User: An arginine on one of the target's helices meets several nanobody side chains at once. The target is a RelE/ParE family toxin of a type II toxin-antitoxin system from Sphaerotilaceae, possibly just one domain.

Target: MRARWTREARAQLKHQVHYLAERNRQAADRLYLDAHAAADLIARHPEFGRPIDPRVREWGIGREKRYLLRYVPKALVVDIVEFWHTAQERSLPA

Starting nanobody: QVQLQESGGGLVQAGGSLRLSCAVSGSSLLFISMDWYRQAPGKQRELVASLAVVFSPIYADSVKGRFTITRDNAKNTVYLQMNSLKPEDTAVYYCHASAIPSFGSEEKYRYWGQGTQVTVSS

Computed backbone of the complex, before any changes:
Amino acid sequence: MRARWTREARAQLKHQVHYLAERNRQAADRLYLDAHAAADLIARHPEFGRPIDPRVREWGIGREKRYLLRYVPKALVVDIVEFWHTAQERSLPA
Amino acid sequence: QVQLQESGGGLVQAGGSLRLSCAVSGSSLLFISMDWYRQAPGKQRELVASLAVVFSPIYADSVKGRFTITRDNAKNTVYLQMNSLKPEDTAVYYCHASAIPSFGSEEKYRYWGQGTQVTVSS
């Protein structure tokens, strides 16, 4: 399979990379590379992420898993649907 | 062209150790991960260890605490240190690399080595 980033997930990654780059460009570059490495790994092994509902799985990125990727495995691709920092915001299930 | 060459396989007694090496040559790409896979006869190829740019290795549960993946950027080489080897570790071990052409690229390239045999006798 290959990874396909939705428009929203790309914007979320871009936001986090730019936010970090204002403080530490080297760390921002590493986050960019790690996010793409994680997406590629998940495309090769979509079963590795934790299931959060019947369609959506979640995978932690980077040292101490400070960033999360949510994705949906499909027939030929894995859709990366969300990307966020664990300390900033997470909605509780309804 | 990108080439991956594994070495360091062989026959070893259970409880022993081996160190695999994978040399990467012929590339101007950004390597985002370097990994080890293995395949035993009649089984599917499985991930053993994965090492991304920021050294946060991922290991299969079956090898955690026994295997260590490391990278030497000066030699453009990735290593797999395998300790406390068991007969079930017997397999052909493959080096794998994922790369992108540059920052911002959506294209990904994946490369495989030819494999090195590891045989663990009881």
């Amino acid at each position: 399979m290959r990874a396909r980033w939705t428009r929203e997930a790309r914007a979320q990654l871009k936001h986090q990379v730019h936010y970090l780059a204002e403080r530490n460009r080297q760390a921002a570059d590493r986050l960019y590379l790690d996010a793409h490495a994680a997406a590629d790994l998940i495309a090769r092994h979509p079963e590795f992420g934790r299931p959060i509902d019947p369609r959506v799985r979640e995978w932690g990125i980077g040292r101490e898993k400070r960033y999360l990727l949510r994705y949906v495995p499909k027939a030929l691709v894995v859709d990366i649907v969300e990307f966020w920092h664990t300390a900033q915001e997470r909605s509780l299930p309804a | 062209q990108v080439q991956l060459q594994e070495s360091g396989g062989g026959l070893v007694q259970a409880g022993g150790s081996l160190r695999l090496s994978c040399a990467v040559s012929g590339s101007s790409l950004l390597f985002i991960s370097m990994d080890w896979y293995r395949q035993a006869p009649g089984k599917q190829r499985e991930l053993v260890a994965s090492l991304a740019v920021v050294f946060s290795p991922i290991y299969a549960d079956s090898v955690k605490g026994r295997f260590t993946i490391t990278r030497d950027n000066a030699k453009n080489t990735v290593y797999l240190q395998m300790n406390s080897l068991k007969p079930e570790d017997t397999a052909v071990y493959y080096c794998h690399a994922s790369a992108i052409p540059s920052f911002g690229s959506e294209e990904k390239y994946r490369y495989w080595g030819q494999g090195t045999q590891v045989t663990v006798s009881s």

How is each swap judged?

Advisor: Structures and outcomes alike are computed, not measured. Each step alters the template, the best nanobody so far. Numbering runs sequentially along each chain, so that arginine is the target's R44.

User: What happens to affinity with D to Q at position 35 and G to L at position 104?

Advisor: Predicted affinity falls sharply. In CDR1, D35 forms a salt bridge with the target's R44, while in CDR3, G104's backbone hydrogen-bonds to the target's Y32. The variant cannot be placed reliably, so its contacts are unknown. Lost charge or lost flexibility could be responsible.

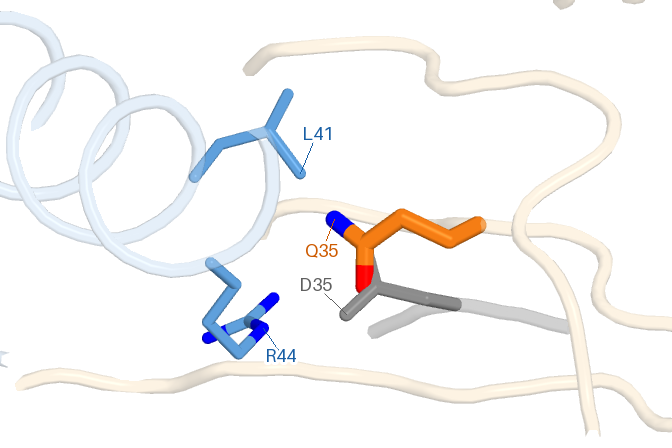
D to Q at position 35 near the target's L41 and R44, with the old side chain gray, the new orange and target residues blue. In every panel, a dashed line is a polar contact in that particular model; only those that persist from model to model count as bonds in the text.

User: Is S to F at position 50 a gain, a loss or neutral?

Advisor: A predicted loss. S50, in CDR2, only grazes the target's L41. Phenylalanine offers more hydrophobic surface, but here no dependable pose emerges, and the contacts don't explain why.

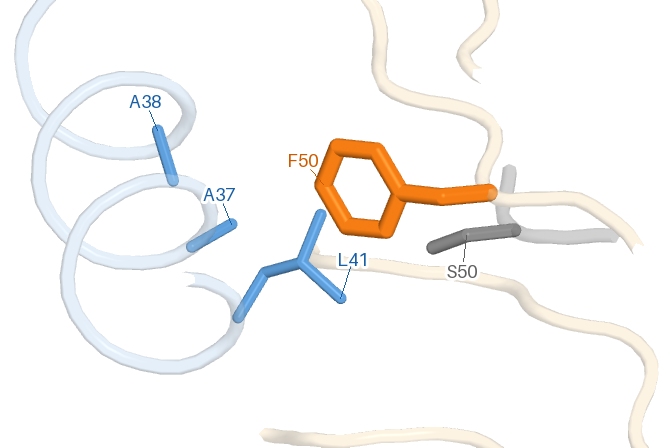
S to F at position 50, with the target's A37, A38 and L41.

User: True or false: S to V at position 105 with R to K at position 110 favors binding.

Advisor: False; predicted binding drops steeply. In CDR3, S105 brushes the target's Y32, while R110 bridges to its D40, hydrogen-bonds to its M1 backbone and lies against R44 despite their like charges. The pose becomes uncertain; lysine may lack the breadth for all those contacts.

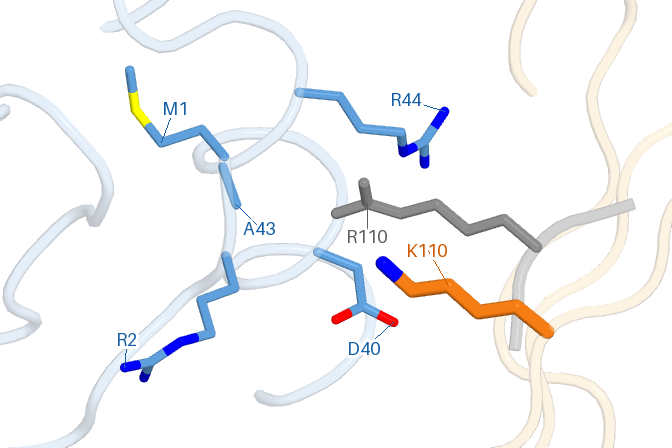
R to K at position 110, with the target's M1, R2, D40, A43 and R44.

User: Stronger or weaker with V to P at position 54?

Advisor: Much weaker, as modelled. V54, in CDR2, rests against the target's R30 and D34 and makes a backbone hydrogen bond to D34. Proline has no amide hydrogen and restricts the loop, which may explain the unresolved pose.

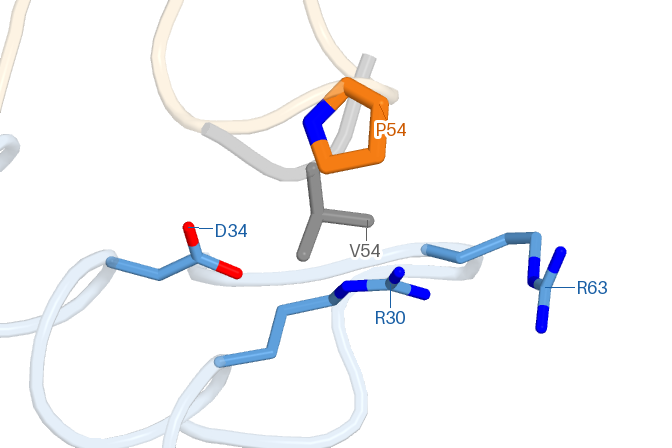
V to P at position 54, with the target's R30, D34 and R63.

User: How does affinity respond to I to T at position 32 and G to R at position 104?

Advisor: Predicted affinity plunges. I32, in CDR1, covers the target's H36 and A37. Threonine makes that contact more polar, and arginine replaces the flexible glycine beside the target's Y32. Either could account for the unreliable placement.

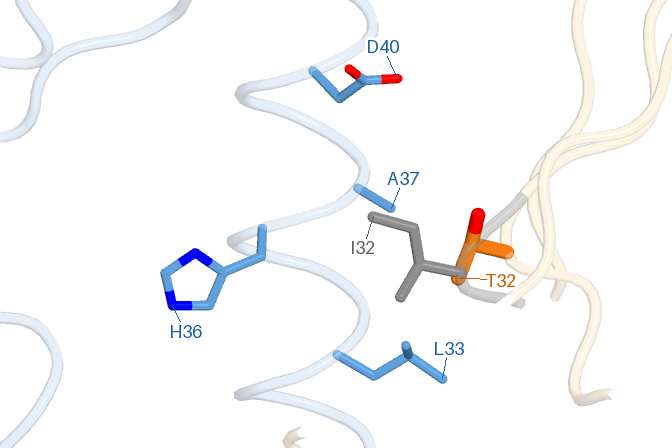
I to T at position 32, with the target's L33, H36, A37 and D40.

User: How would you label S to L at position 50 with V to Q at position 54?

Advisor: A computed loss, with no clear pose. Leucine adds bulk near the target's L41, and glutamine replaces valine's compact contact with its R30 and D34. Their effects can't be separated.

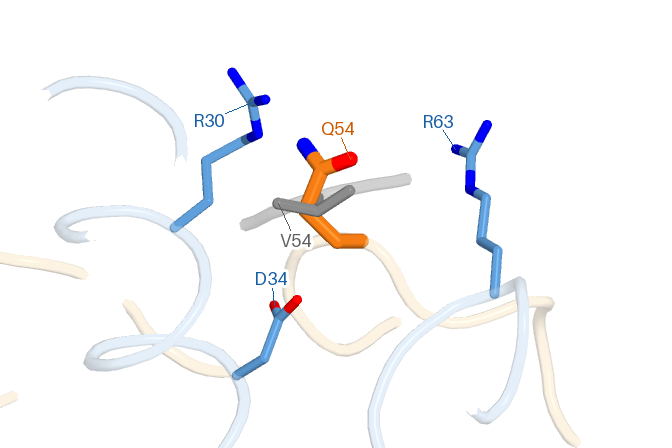
V to Q at position 54, with the target's R30, D34 and R63.

User: Would D to N at position 35 with R to K at position 110 favor binding?

Advisor: No, the prediction is far worse, and the pose is doubtful. Asparagine removes the charge facing the target's R44, while lysine keeps the charge facing its D40 but offers fewer hydrogen bonds. Both salt bridges are potentially disturbed.

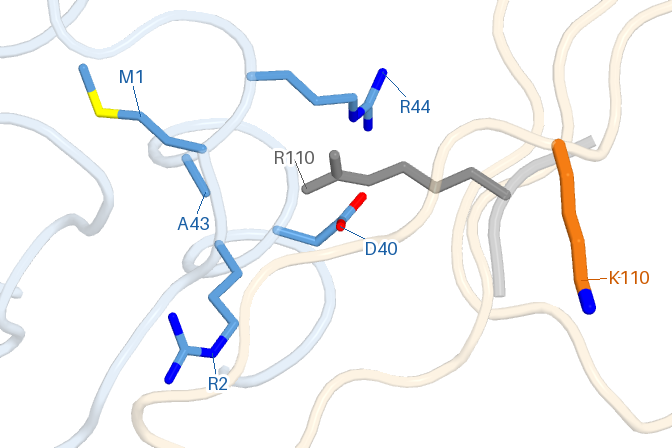
R to K at position 110, laid onto the template's pose, with the target's M1, R2, D40, A43 and R44.

User: Do I to V at position 32 and F to N at position 103 strengthen or weaken binding?

Advisor: They greatly weaken it in the prediction. F103, in CDR3, lies across the target's D29, Y32 and L33. Both swaps shrink nonpolar contacts with that helix, perhaps why the nanobody finds no settled position.

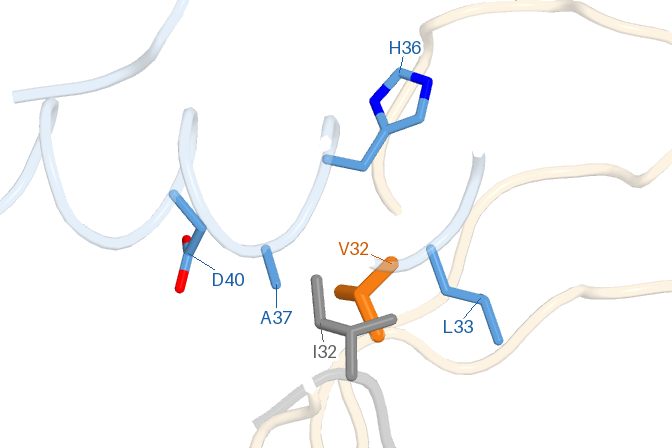
I to V at position 32, with the target's L33, H36, A37 and D40.

User: What about S to R at position 56 and F to L at position 103?

Advisor: Predicted affinity falls a long way, leaving the pose uncertain. S56, in CDR2, skims the target's R63, which could repel an arginine. Leucine at 103 stays hydrophobic but lacks the ring's broad face.

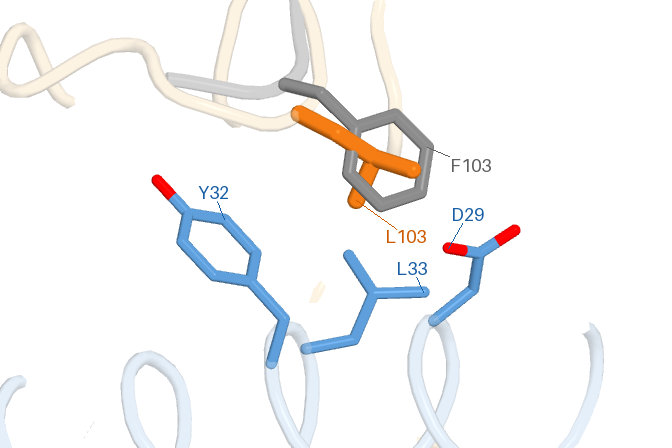
F to L at position 103, with the target's D29, Y32 and L33.

User: Gain or loss for R to D at position 110?

Advisor: A predicted loss, without a trustworthy pose. Aspartate might suit the target's R44, but it turns the salt bridge with its D40 into a likely repulsion and probably cannot reach M1.

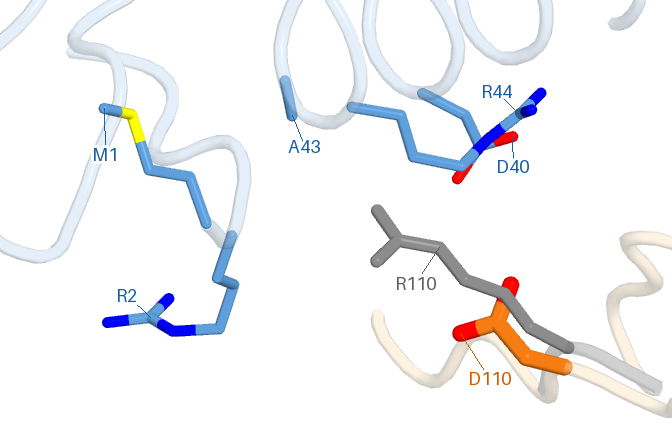
R to D at position 110, with the target's M1, R2, D40, A43 and R44.

User: True or false: F to T at position 55 with S to T at position 98 favors binding.

Advisor: True, as predicted, and this becomes the template. In CDR2, F55 has no consistent contact, whereas T55 nestles against the target's D34 and G62. In CDR3, T98 keeps serine's hydrogen bond to the target's D40 and adds packing there. Either may supply the gain.

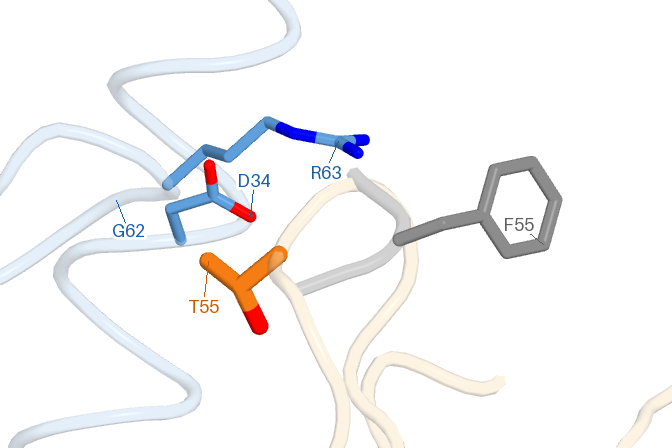
F to T at position 55, with the target's D34, G62 and R63.

User: Stronger or weaker with I to S at position 32 and F to Y at position 103?

Advisor: Far weaker in the model, with no secure placement. Serine gives up most of the surface covering the target's H36 and A37. Tyrosine keeps the ring by the target's Y32 and L33 but adds a hydroxyl, whose own effect is unknown.

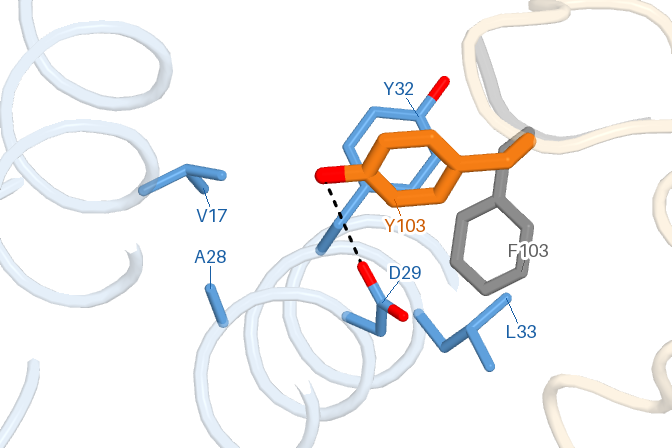
F to Y at position 103, with the target's V17, A28, D29, Y32 and L33.

User: What follows from I to D at position 100 and K to Y at position 108?

Advisor: Predicted affinity drops heavily. In CDR3, I100 lightly touches the target's Y32 and L33, while K108 hydrogen-bonds to its H36 and leans on H36 and D40. The new pose is unclear; a charge beside nonpolar residues or a bulky ring could be at fault.

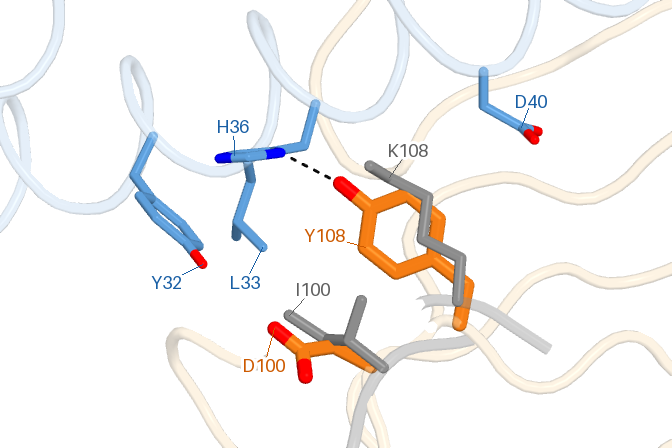
K to Y at position 108 and I to D at position 100, with the target's Y32, L33, H36 and D40.

User: Your label for S to I at position 50 with H to Q at position 96?

Advisor: A large predicted loss, with no convincing pose. H96, in CDR3, sits against the target's R44, and glutamine may support it less well. Isoleucine near the target's L41 could also contribute.

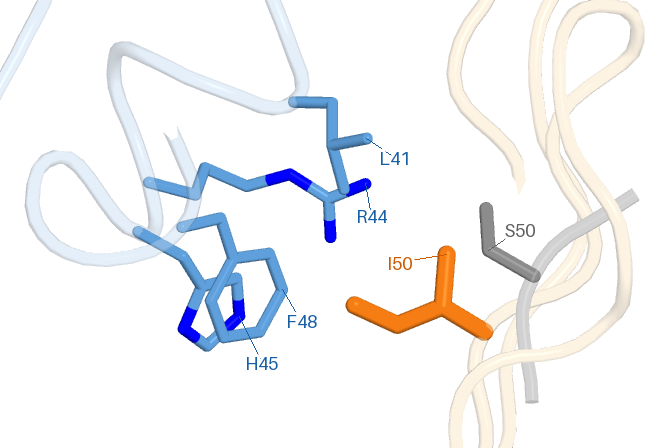
S to I at position 50, with the target's L41, R44, H45 and F48.

User: Does L to S at position 30 favor binding?

Advisor: No, it is predicted to disfavor it strongly. Neither side chain at this CDR1 position steadily touches the target, yet the binder's T98 loses its packing against the target's D40. A hydrophobic residue here may support the loops indirectly.

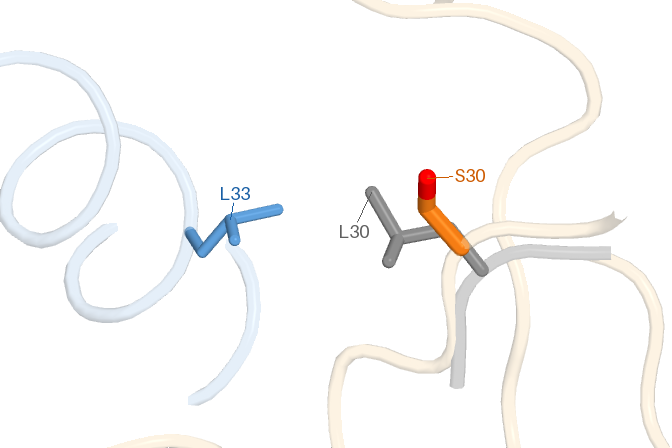
L to S at position 30, with the target's L33.

User: Stronger or weaker with S to D at position 33 and S to N at position 105?

Advisor: Much weaker by prediction, and the pose is unresolved. S33, in CDR1, grazes the target's D40 and R44, so aspartate might be repelled by D40. Asparagine could disturb the backbone hydrogen bond S105 now makes to the target's Y32.

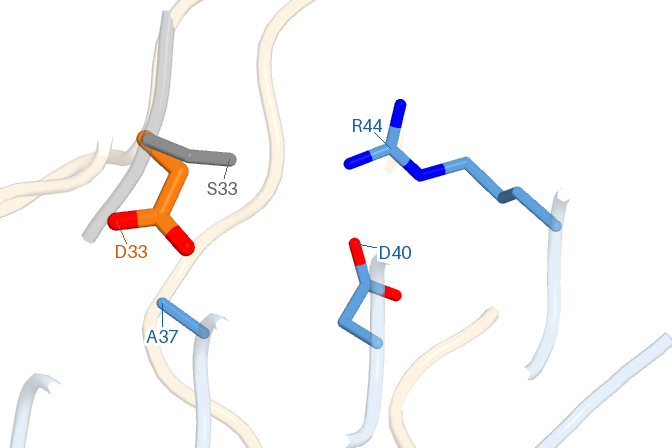
S to D at position 33, laid onto the template's pose, with the target's A37, D40 and R44.

User: And affinity with F to N at position 103 and E to Q at position 106?

Advisor: Predicted affinity falls steeply, with no reliable placement. The pair removes both the ring over the target's D29, Y32 and L33 and the charge with which E106, in CDR3, bridges to the target's R10.

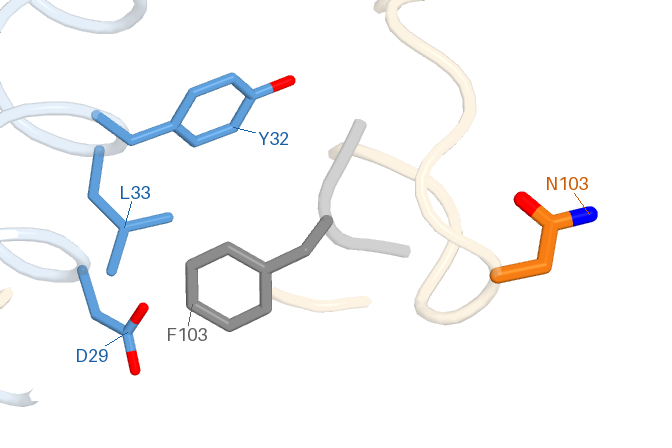
F to N at position 103, laid onto the template's pose, with the target's D29, Y32 and L33.

User: Gain or loss for L to V at position 30 with S to F at position 50?

Advisor: A predicted gain, and both enter the template. V30 reaches the target's L33, and F50 covers its A37 and L41, where serine hardly made contact. The binder's I32, V53 and V54 also pick up the target's L33, R30 and R63, respectively. Since F50 alone loses on the starting template, its value may depend on V30, T55 or T98.

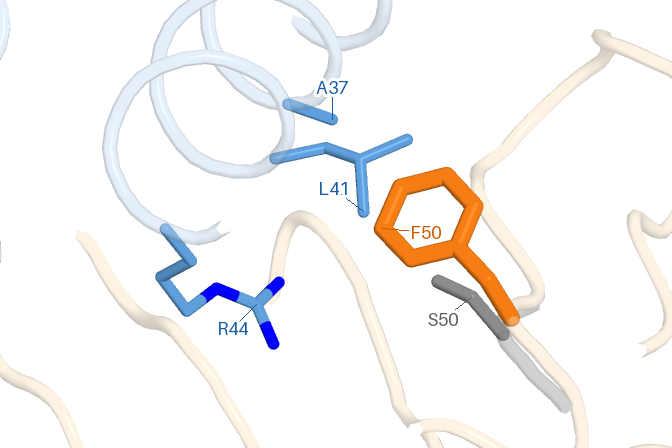
S to F at position 50, with the target's A37, L41 and R44.

User: True or false: K to T at position 108 favors binding.

Advisor: True in the prediction, so it is kept. Lysine's packing on the target's H36 and D40 gives way to backbone and side-chain hydrogen bonds with its R2. The binder's R110 also settles against R2, despite like charges. A small, neutral hydroxyl side chain plausibly suits this positive neighborhood.

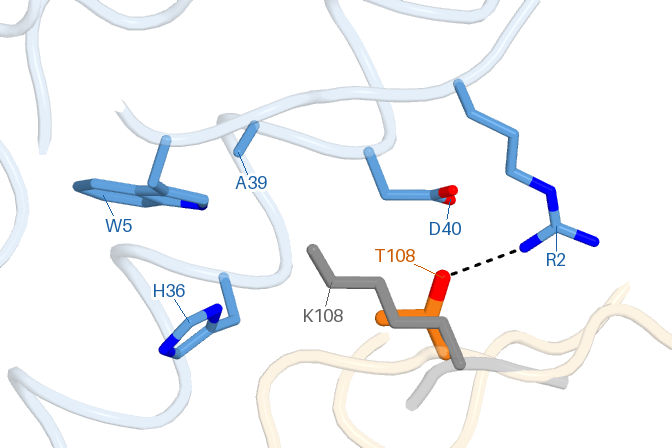
K to T at position 108, with the target's R2, W5, H36, A39 and D40.

User: Which design is best overall, and what does this target want?

Advisor: The design carrying V30, F50, T55, T98 and T108 is predicted to bind far better than the start, with a confidently modelled interface.

Its sequence: QVQLQESGGGLVQAGGSLRLSCAVSGSSLVFISMDWYRQAPGKQRELVAFLAVVTSPIYADSVKGRFTITRDNAKNTVYLQMNSLKPEDTAVYYCHATAIPSFGSEETYRYWGQGTQVTVSS

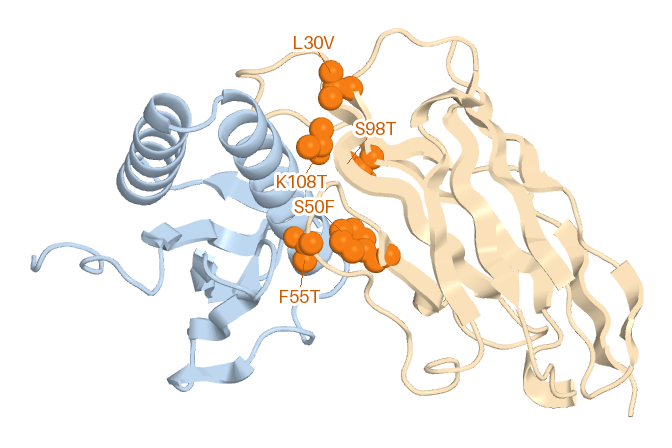
The final complex, with the target pale blue, the binder pale orange and side chains that differ from the start as orange spheres.

The predictions favor hydrophobic cover along the target's helix, from the binder's V30, I32, F103 and, in this context, F50. They favor keeping D35, R110 and E106 opposite the target's R44, D40 and R10, and small hydroxyl side chains at 55, 98 and 108 for its D34, D40 and R2. The binder's H96 and framework Y37 also hold R44, while framework L47 and CDR2's I58 meet the target's F48 and W59.

They disfavor serine at 30, proline at 54 and aspartate at 110. Shrinking I32 or replacing D35, F103 or G104 also looks risky, though those swaps come only in pairs.